# Designing a minibinder against a bacterial JAB domain protein

The target, a bacterial JAB domain-containing protein: MIPDDILRHIAGHARSTYPAECCGLLLADASGALRFEPIANVAGTPQGAATSARTQRDGYVMDPKALLATLDATERAGGRLWGIVHSHPDVGAYFSSEDRNMALGGGREPLWPGVRYLVVSVRSGQVDGARLYTWEPARRDFQEEEVPLITSFS

The starting design, a 92-residue minibinder: MSIDKALARFLRVLLSVPIEALAFLKDYFIERFSDYEDEDVKKLIKILEEAGDDLKKYEEKREEILYLAYRIAKKIGEKAGVKVYSLRLANQ

Here is the predicted structure of the unmutated complex.
């Protein structure tokens, strides 16, 4: 599903930010070809509204300016947001209740319709696993799929 | 409409970040949507101008900002015949 070169790029980024959570976007161009765009995690900084007690180790906030600019440019070029990526340092690649709440934007349906979530686990600086989450309207919940090849790029 | 899509995307970003992060997005919003013909967009611009760089004011006005975002998104969706997103209202 996700090409090997994209998984390699994601794995490299997730390792490079450890022990902080990484984040970024999977973008499809007009032809449907995917690319990964890393976005800075600004949790615990002024850009991420540092009034929260959360740190980059236990949460993420994508840089709002970068997120907006990247989505604007992607849509102007005829592409679309395909997925959102983040990493979990030293815990499994499971979609937490907090991850789910962020994906729903405090509502009952995905904030980003049709967008997938890729969660990547990094333990002791090595990629340990990844899972892809897709919204299933009939279940009103995310369907999980293991991404086994990502560990070959740790 | 291209401008309506840009506005919907901004509202989705707004909901993806803590409310105080709007301080770092305000200049984009004001510049991009200053000519947008909608009273709720105009009210949101006024809030952003008044709050400026004072992060505390964004949290103080959180519910009003979210209410306006919901109303704007609903209008965009009704014009396009689609639902832009679900939004939690202050009283929910």
């Amino acid at each position: 599903m996700i090409p090997d070169d994209i998984l390699r790029h994601i794995a490299g980024h997730a390792r490079s930010t450890y022990p902080a959570e990484c984040c970024g976007l999977l973008l499809a161009d007009a032809s449907g070809a995917l690319r990964f765009e890393p976005i800075a995690n600004v949790a615990g900084t002024p850009q991420g509204a540092a009034t929260s007690a959360r740190t980059q180790r236990d949460g993420y906030v994508m840089d709002p300016k970068a997120l907006l600019a990247t989505l604007d440019a992607t849509e102007r070029a005829g592409g679309r947001l395909w997925g959102i990526v983040h990493s979990h340092p030293d815990v499994g690649a499971y979609f937490s209740s907090e991850d789910r709440n962020m994906a729903l934007g405090g509502g009952r349906e995905p904030l980003w319709p049709g967008v997938r979530y890729l969660v990547v686990s990094v333990r002791s600086g090595q990629v340990d696993g990844a899972r892809l989450y897709t919204w299933e309207p009939a279940r009103r919940d995310f369907q999980e799929e293991e991404v086994p090849l990502i560990t070959s790029f740790s | 409409m291209s401008i309506d899509k840009a506005l919907a995307r901004f509202l989705r970003v707004l909901l993806s970040v803590p409310i105080e992060a709007l301080a770092f997005l305000k200049d984009y919003f004001i510049e991009r949507f200053s000519d947008y013909e909608d009273e709720d967009v105009k009210k949101l611009i006024k809030i952003l101008e008044e709050a400026g760089d004072d992060l505390k004011k964004y949290e103080e006005k959180r519910e009003e900002i979210l209410y306006l975002a919901y109303r704007i998104a609903k209008k965009i969706g009704e014009k396009a015949g689609v639902k832009v997103y679900s939004l939690r209202l202050a009283n929910q």

The site centers on a target helix bearing Pro64, Leu67, Leu68 and Leu71, along with the charged Lys65, Asp72 and Glu75. Target loops flank it, one running from Pro46 to Thr51 and another from Gly105 to Pro113. The binder presents its first two helices to this surface.

All structures and outcomes here are computed, not measured. Each mutant is built from the current lead, the best design so far, and compared with it. Mutations are always in the binder, and target residues are marked as such.

## The flanking loops and the helices between them

The Arg88Tyr mutant shows unchanged predicted binding. Arg88, in a binder loop, only grazes target Gly106, whereas the tyrosine rests on target Gly107. This peripheral contact appears to add little, and the starting design remains the lead.

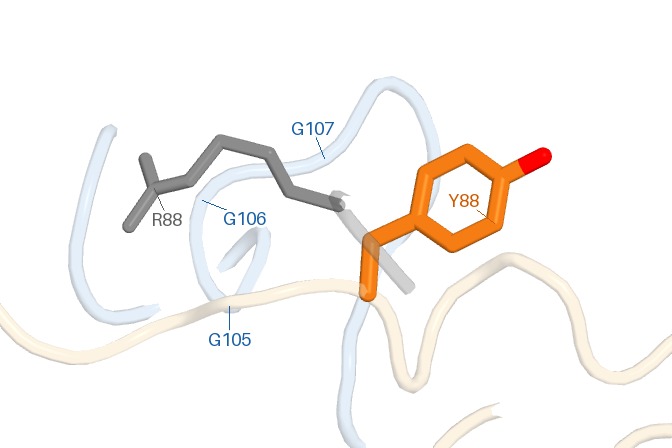
Arg88Tyr beside target Gly105, Gly106 and Gly107, with the old side chain gray, the new one orange and target residues blue. Here and below, any dashes link polar atoms that lie close in one sampled model; a bond that most other predictions lack is treated as absent in the text.

After Arg12Tyr, Val13Ile and Ser86Asp, the binder is predicted to hold the target far more loosely. In helix 1, Arg12 hydrogen-bonds to the backbone of target Leu111 and lies against target Leu111, Trp112 and Pro113. Tyrosine keeps only the tryptophan contact. Ile13 adds target Leu71 to the valine's partners, Asp86 has no stable contact, and binder Tyr28 loses its hydrogen bond to target Asp72. Losing the arginine's grip is a plausible cause, though it is not isolated.

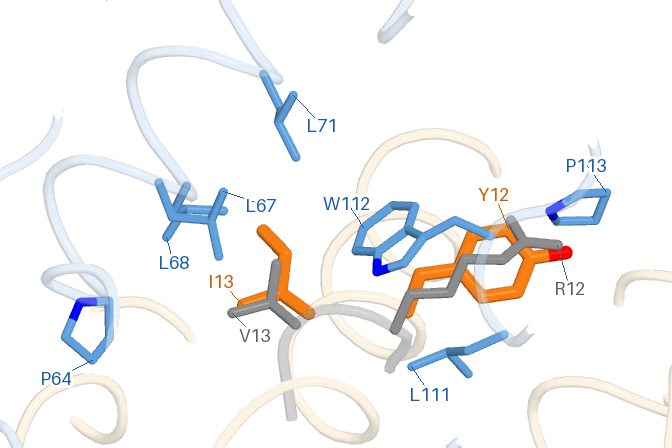
Val13Ile and Arg12Tyr near target Leu67, Leu68, Leu71, Leu111 and Trp112.

The Glu20Phe mutant is modelled as a weaker binder than the lead. Glu20, in helix 2, touches target Ala49 and hydrogen-bonds to target Thr51. Phenylalanine covers target Gly48, Ala49 and Thr51 but cannot make that bond, and binder Phe24 shifts off target Pro46. This exposed loop may suit a polar partner better than a bulky ring.

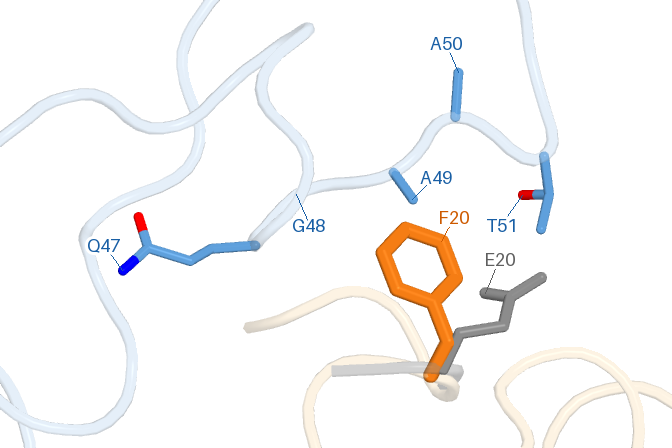
Glu20Phe against the target loop from Gln47 to Thr51.

The Leu87Tyr mutant shows essentially the same predicted binding. The loop leucine has no lasting target contact, while tyrosine reaches target Gly106 and Gly107. Elsewhere, binder Arg32 gains a salt bridge to target Asp72 as Tyr28 loses its hydrogen bond there. Covering the glycines again brings no net benefit.

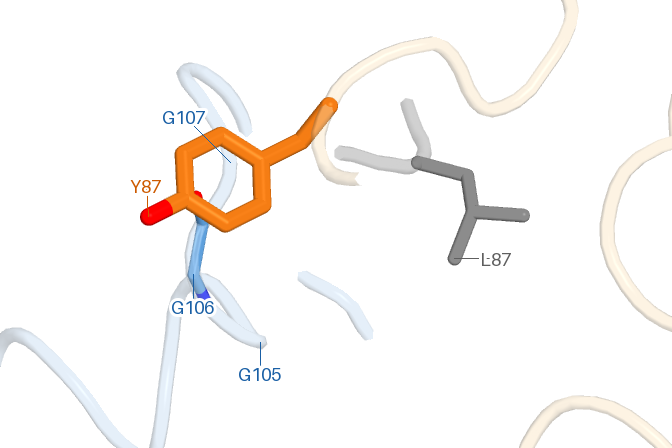
Leu87Tyr beside target Gly105, Gly106 and Gly107.

After Val13Ala, Ser16Ala and Ser86Met, the modelled hold on the target is much looser. Val13 fits against target Leu67, Leu68 and Trp112, but alanine reaches only Leu68. Position 16 makes glancing contacts before and after, and Met86 finds no stable partner. Underfilling the hydrophobic patch is a likely explanation, although the other mutations may contribute.

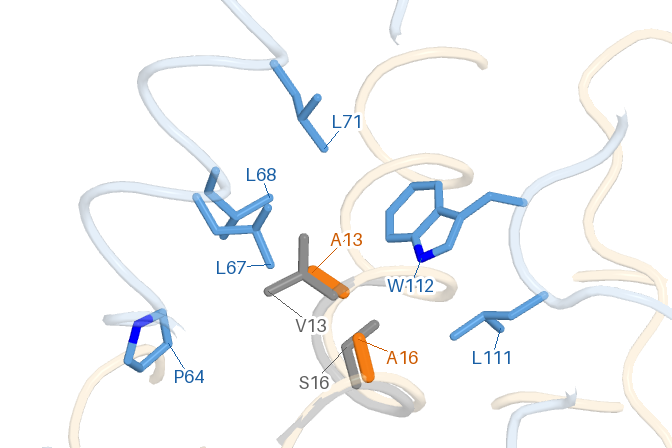
Val13Ala and Ser16Ala near target Leu67, Leu68, Leu111 and Trp112.

## Around target Leu68

The Phe10His mutant is predicted to be a much weaker binder. Both rings, projecting from helix 1, lie against target Leu68, and binder Arg32 even gains a salt bridge to target Asp72. The contacts alone do not explain the loss, but histidine is smaller and more polar, and probably a poor match for a leucine surface.

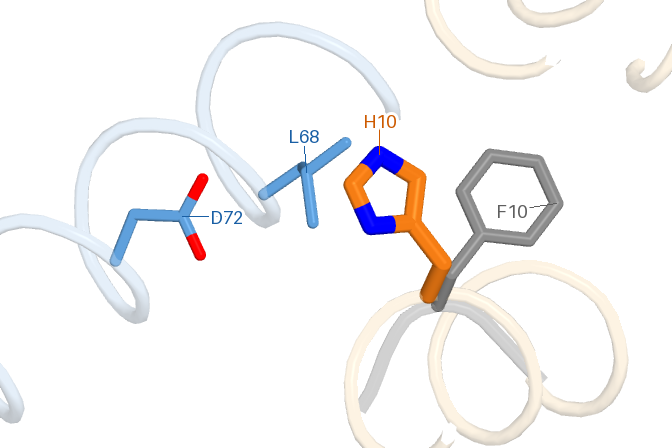
Phe10His with target Leu68 and Asp72.

The Phe10Leu mutant shows poorer predicted binding, though the drop is smaller than with histidine. Leucine also contacts target Leu68, and binder Val17 picks up target Val61. Together, these mutants suggest that position 10 benefits from both hydrophobicity and the breadth of a phenyl ring.

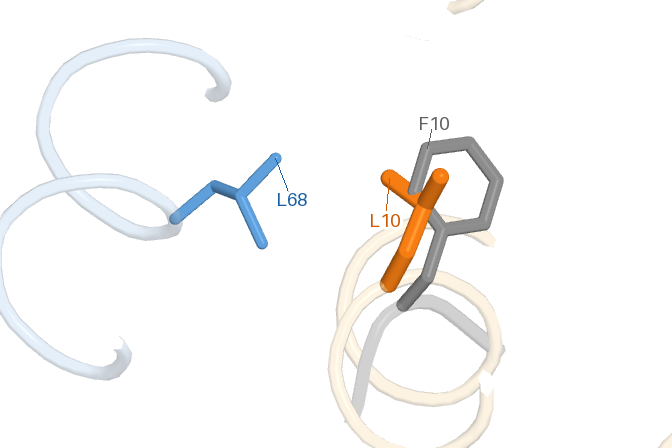
Phe10Leu against target Leu68.

After Phe10Leu, Leu15Ile and Ala21Leu, the binder is expected to hold on more loosely than the lead. Positions 10 and 15 keep their respective partners, target Leu68 and Leu111. In helix 2, Ala21 only skims the surface, whereas leucine presses on target Gln47, Gly48 and Pro64, and binder Phe24 loses target Pro46. Phe10Leu alone is already unfavorable, so the added packing evidently fails to compensate.

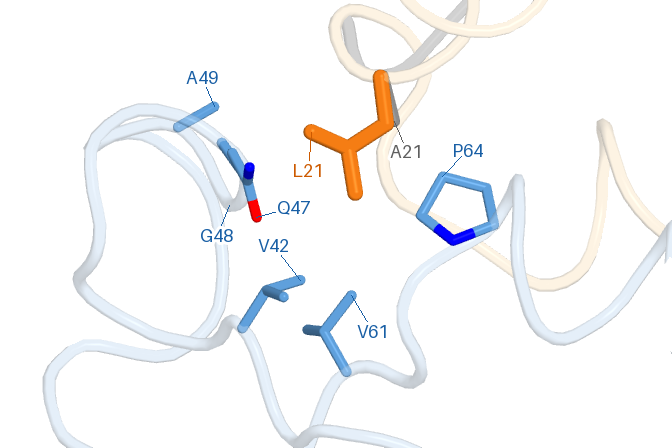
Ala21Leu among target Gln47, Gly48, Ala49 and Pro64.

The mutant combining Phe10Lys, Arg12Phe and Tyr28Arg is predicted to be by far the weaker binder. Its placement on the target is too uncertain to assign new contacts. It puts charges in place of the rings that flank target Leu68 and removes the side chain that bonds to the target Leu111 backbone. Any of these changes could matter.

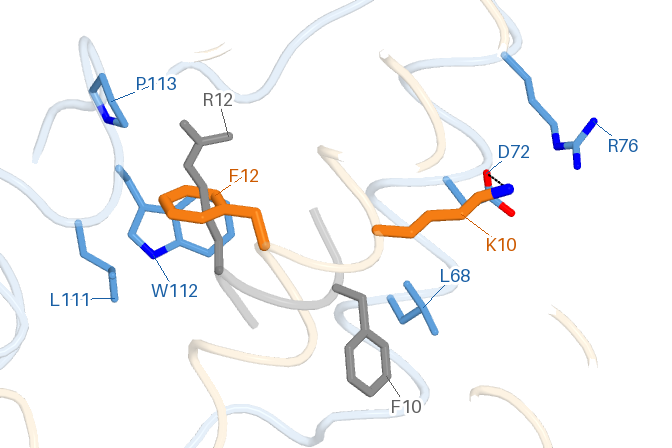
Arg12Phe and Phe10Lys with target Leu68, Asp72, Leu111 and Trp112.

## The rim of the site

The Phe24Met mutant shows no real change in predicted binding. Phe24, in helix 2, lies on target Pro46 and Gln47. Methionine keeps Gln47 and trades Pro46 for target Pro64 and Lys65. A flexible hydrophobic chain seems to serve as well here, and the starting design still leads.

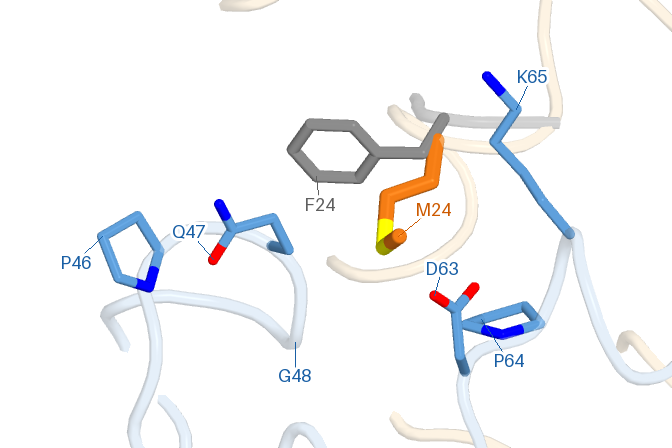
Phe24Met among target Pro46, Gln47, Pro64 and Lys65.

After Ala21Ser, the binder is predicted to hold the target more tightly. Where alanine makes only light contact, serine hydrogen-bonds to the backbone of target Gln47 and sits against target Pro64. A hydroxyl probably satisfies the loop backbone without demanding much room. Binder Glu20 loses its bond to target Thr51, so that bond is dispensable in this setting and may not fully explain the Glu20Phe result. Ala21Ser is carried forward as the new lead.

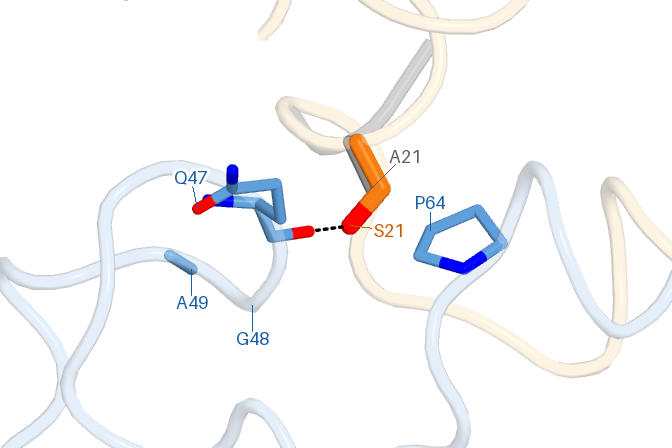
Ala21Ser with target Gln47, Gly48, Ala49 and Pro64.

Built on this lead, the Leu15Phe mutant is modelled as neither stronger nor weaker. Either side chain rests on target Leu111 from helix 1, so the larger ring finds no new partner. Binder Lys83 loses a salt bridge to target Glu109, and the lead stays as it is.

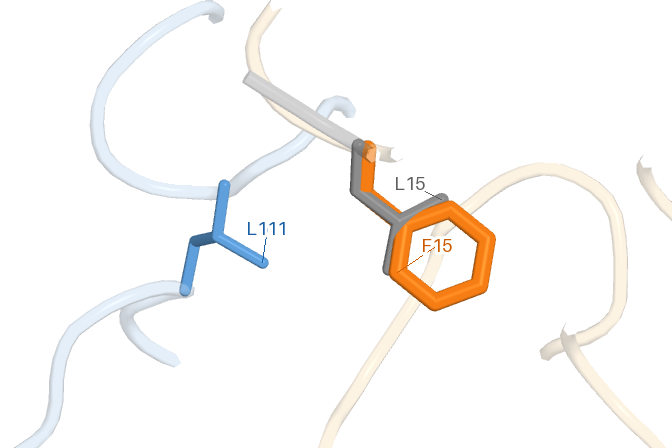
Leu15Phe against target Leu111.

The mutant with Met1Glu, Leu15Phe and Leu55Gln shows better predicted binding. At the N terminus, Met1 leans on target Arg76, while glutamate forms a salt bridge with it despite the like charge of target Glu75 nearby. In helix 4, Leu55 just brushes target Pro46, whereas glutamine hydrogen-bonds to its backbone. Phe15 stays on target Leu111. Since Leu15Phe alone is neutral, the gain probably comes from one or both new polar contacts. All three mutations pass into the current lead.

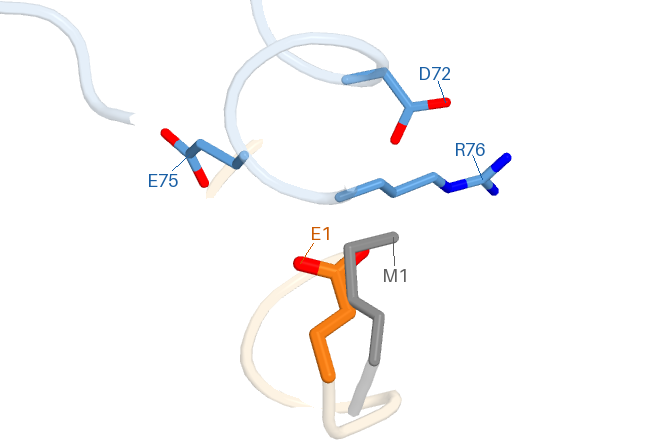
Met1Glu near target Asp72, Glu75 and Arg76.

## Helix 1 and its surroundings

After Arg9Tyr, Phe10Gly and Arg12Gln, the predicted hold is far looser than the lead's. Arg9 lies along target Leu71 and forms salt bridges with target Asp72 and Glu75. Tyrosine touches target Glu75 and Trp112 but has no charge to pair. Gly10 all but abandons target Leu68, and Gln12 keeps the backbone bond to target Leu111 with less packing. Binder Glu1 also loses its salt bridge. The loss agrees with the earlier sensitivity of position 10, but cannot be divided among the mutations.

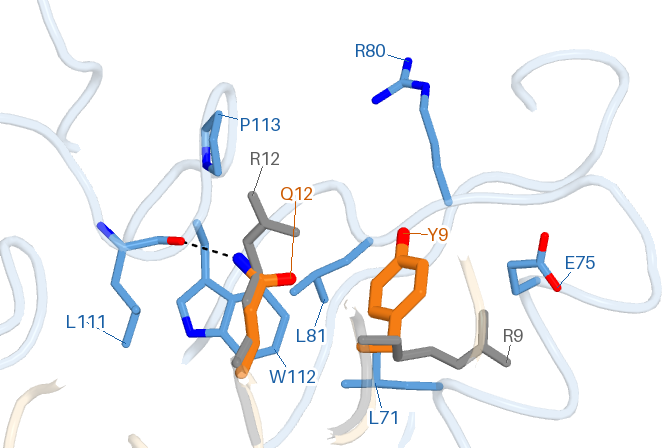
Arg9Tyr and Arg12Gln near target Leu71, Glu75, Leu111 and Trp112.

The Ser86Asp mutant is computed to be no stronger or weaker than the lead. The loop serine has no stable partner, and aspartate touches target Glu109, another acid, which offers no charge attraction. This tolerance suggests that the earlier loss with Arg12Tyr, Val13Ile and Ser86Asp arose in helix 1, although the lead has since changed.

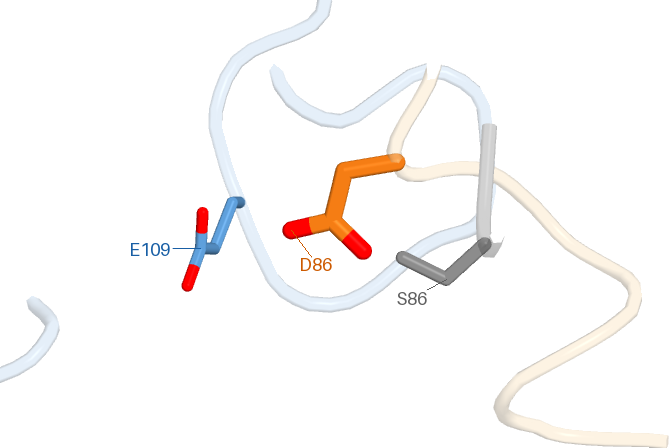
Ser86Asp beside target Glu109.

The mutant with Val13Leu, Phe15Leu and Leu25Phe shows much poorer predicted binding. Leu13 adds target Leu71 to the valine's contacts with target Leu67 and Leu68, and Leu15 stays on target Leu111. In helix 2, Phe25 keeps target Pro64 and Leu68 but loses Lys65. Binder Glu1 no longer pairs with target Arg76. Position 15 has accepted either residue before, so extra bulk at 13 or 25 may be disturbing the fit.

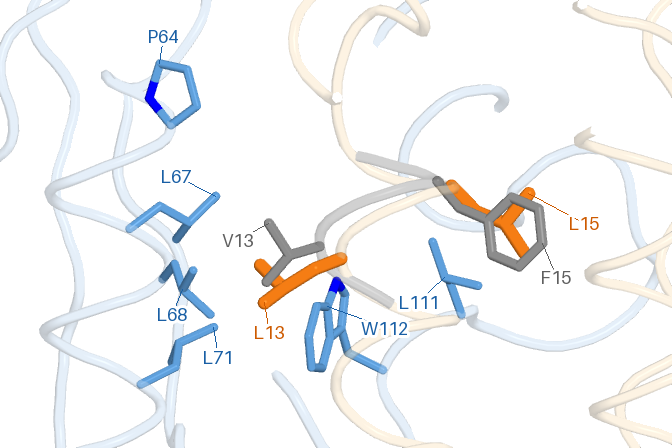
Val13Leu and Phe15Leu near target Leu67, Leu68, Leu71 and Leu111.

After Tyr28Glu, Ala73Ser and Leu87Tyr, the binder is predicted to hold on about as tightly as the lead. Tyr28 lies against target Leu68 and hydrogen-bonds to target Asp72, whereas glutamate scarcely reaches the leucine. Position 73 has no stable target contact, and position 87 only skims the target's glycines. The contacts do not explain why losing Tyr28 costs so little. The lead is unchanged.

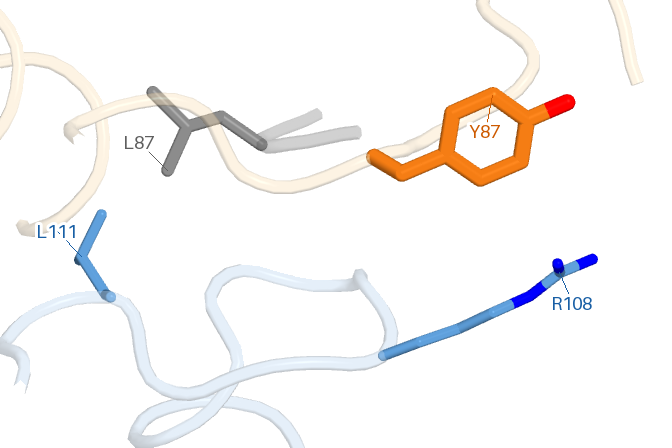
Leu87Tyr with target Arg108 and Leu111.

## The whole interface

The best design carries Met1Glu, Leu15Phe, Ala21Ser and Leu55Gln. Its interface is modelled with confidence, and it is predicted to bind far better than the starting design.

Its sequence: ESIDKALARFLRVLFSVPIESLAFLKDYFIERFSDYEDEDVKKLIKILEEAGDDQKKYEEKREEILYLAYRIAKKIGEKAGVKVYSLRLANQ

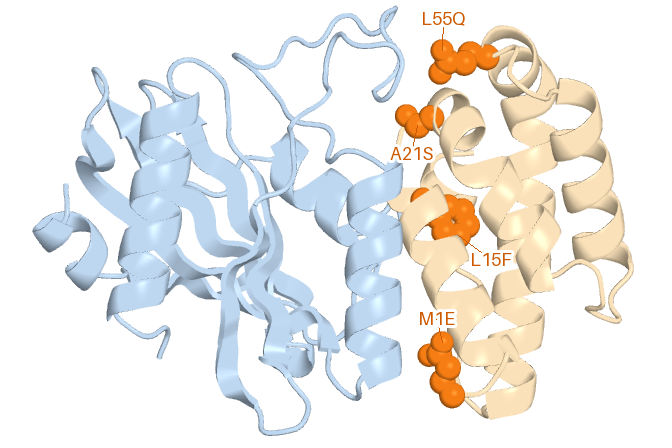
The final complex, with the target pale blue, the binder pale orange and side chains that differ from the start as orange spheres.

The predictions favor a closely fitted hydrophobic center, with binder Phe10 on target Leu68 and Val13 and Leu25 alongside. They also favor keeping Arg9 against target Asp72 and Glu75, and Arg12 against target Leu111 to Pro113. The evidence for Phe10 is direct, while that for the others comes from combined mutations.

At the rim, the predictions favor polar side chains with specific partners: most clearly Ser21 on the target Gln47 backbone, and possibly Gln55 on the target Pro46 backbone and Glu1 on target Arg76. Binder positions 15 and 24 accept more than one hydrophobic residue, and the changes tried alone at 86 to 88 gain nothing. The predictions argue against smaller or polar residues at position 10, phenylalanine at 20 and, less certainly, resizing 13 or 25.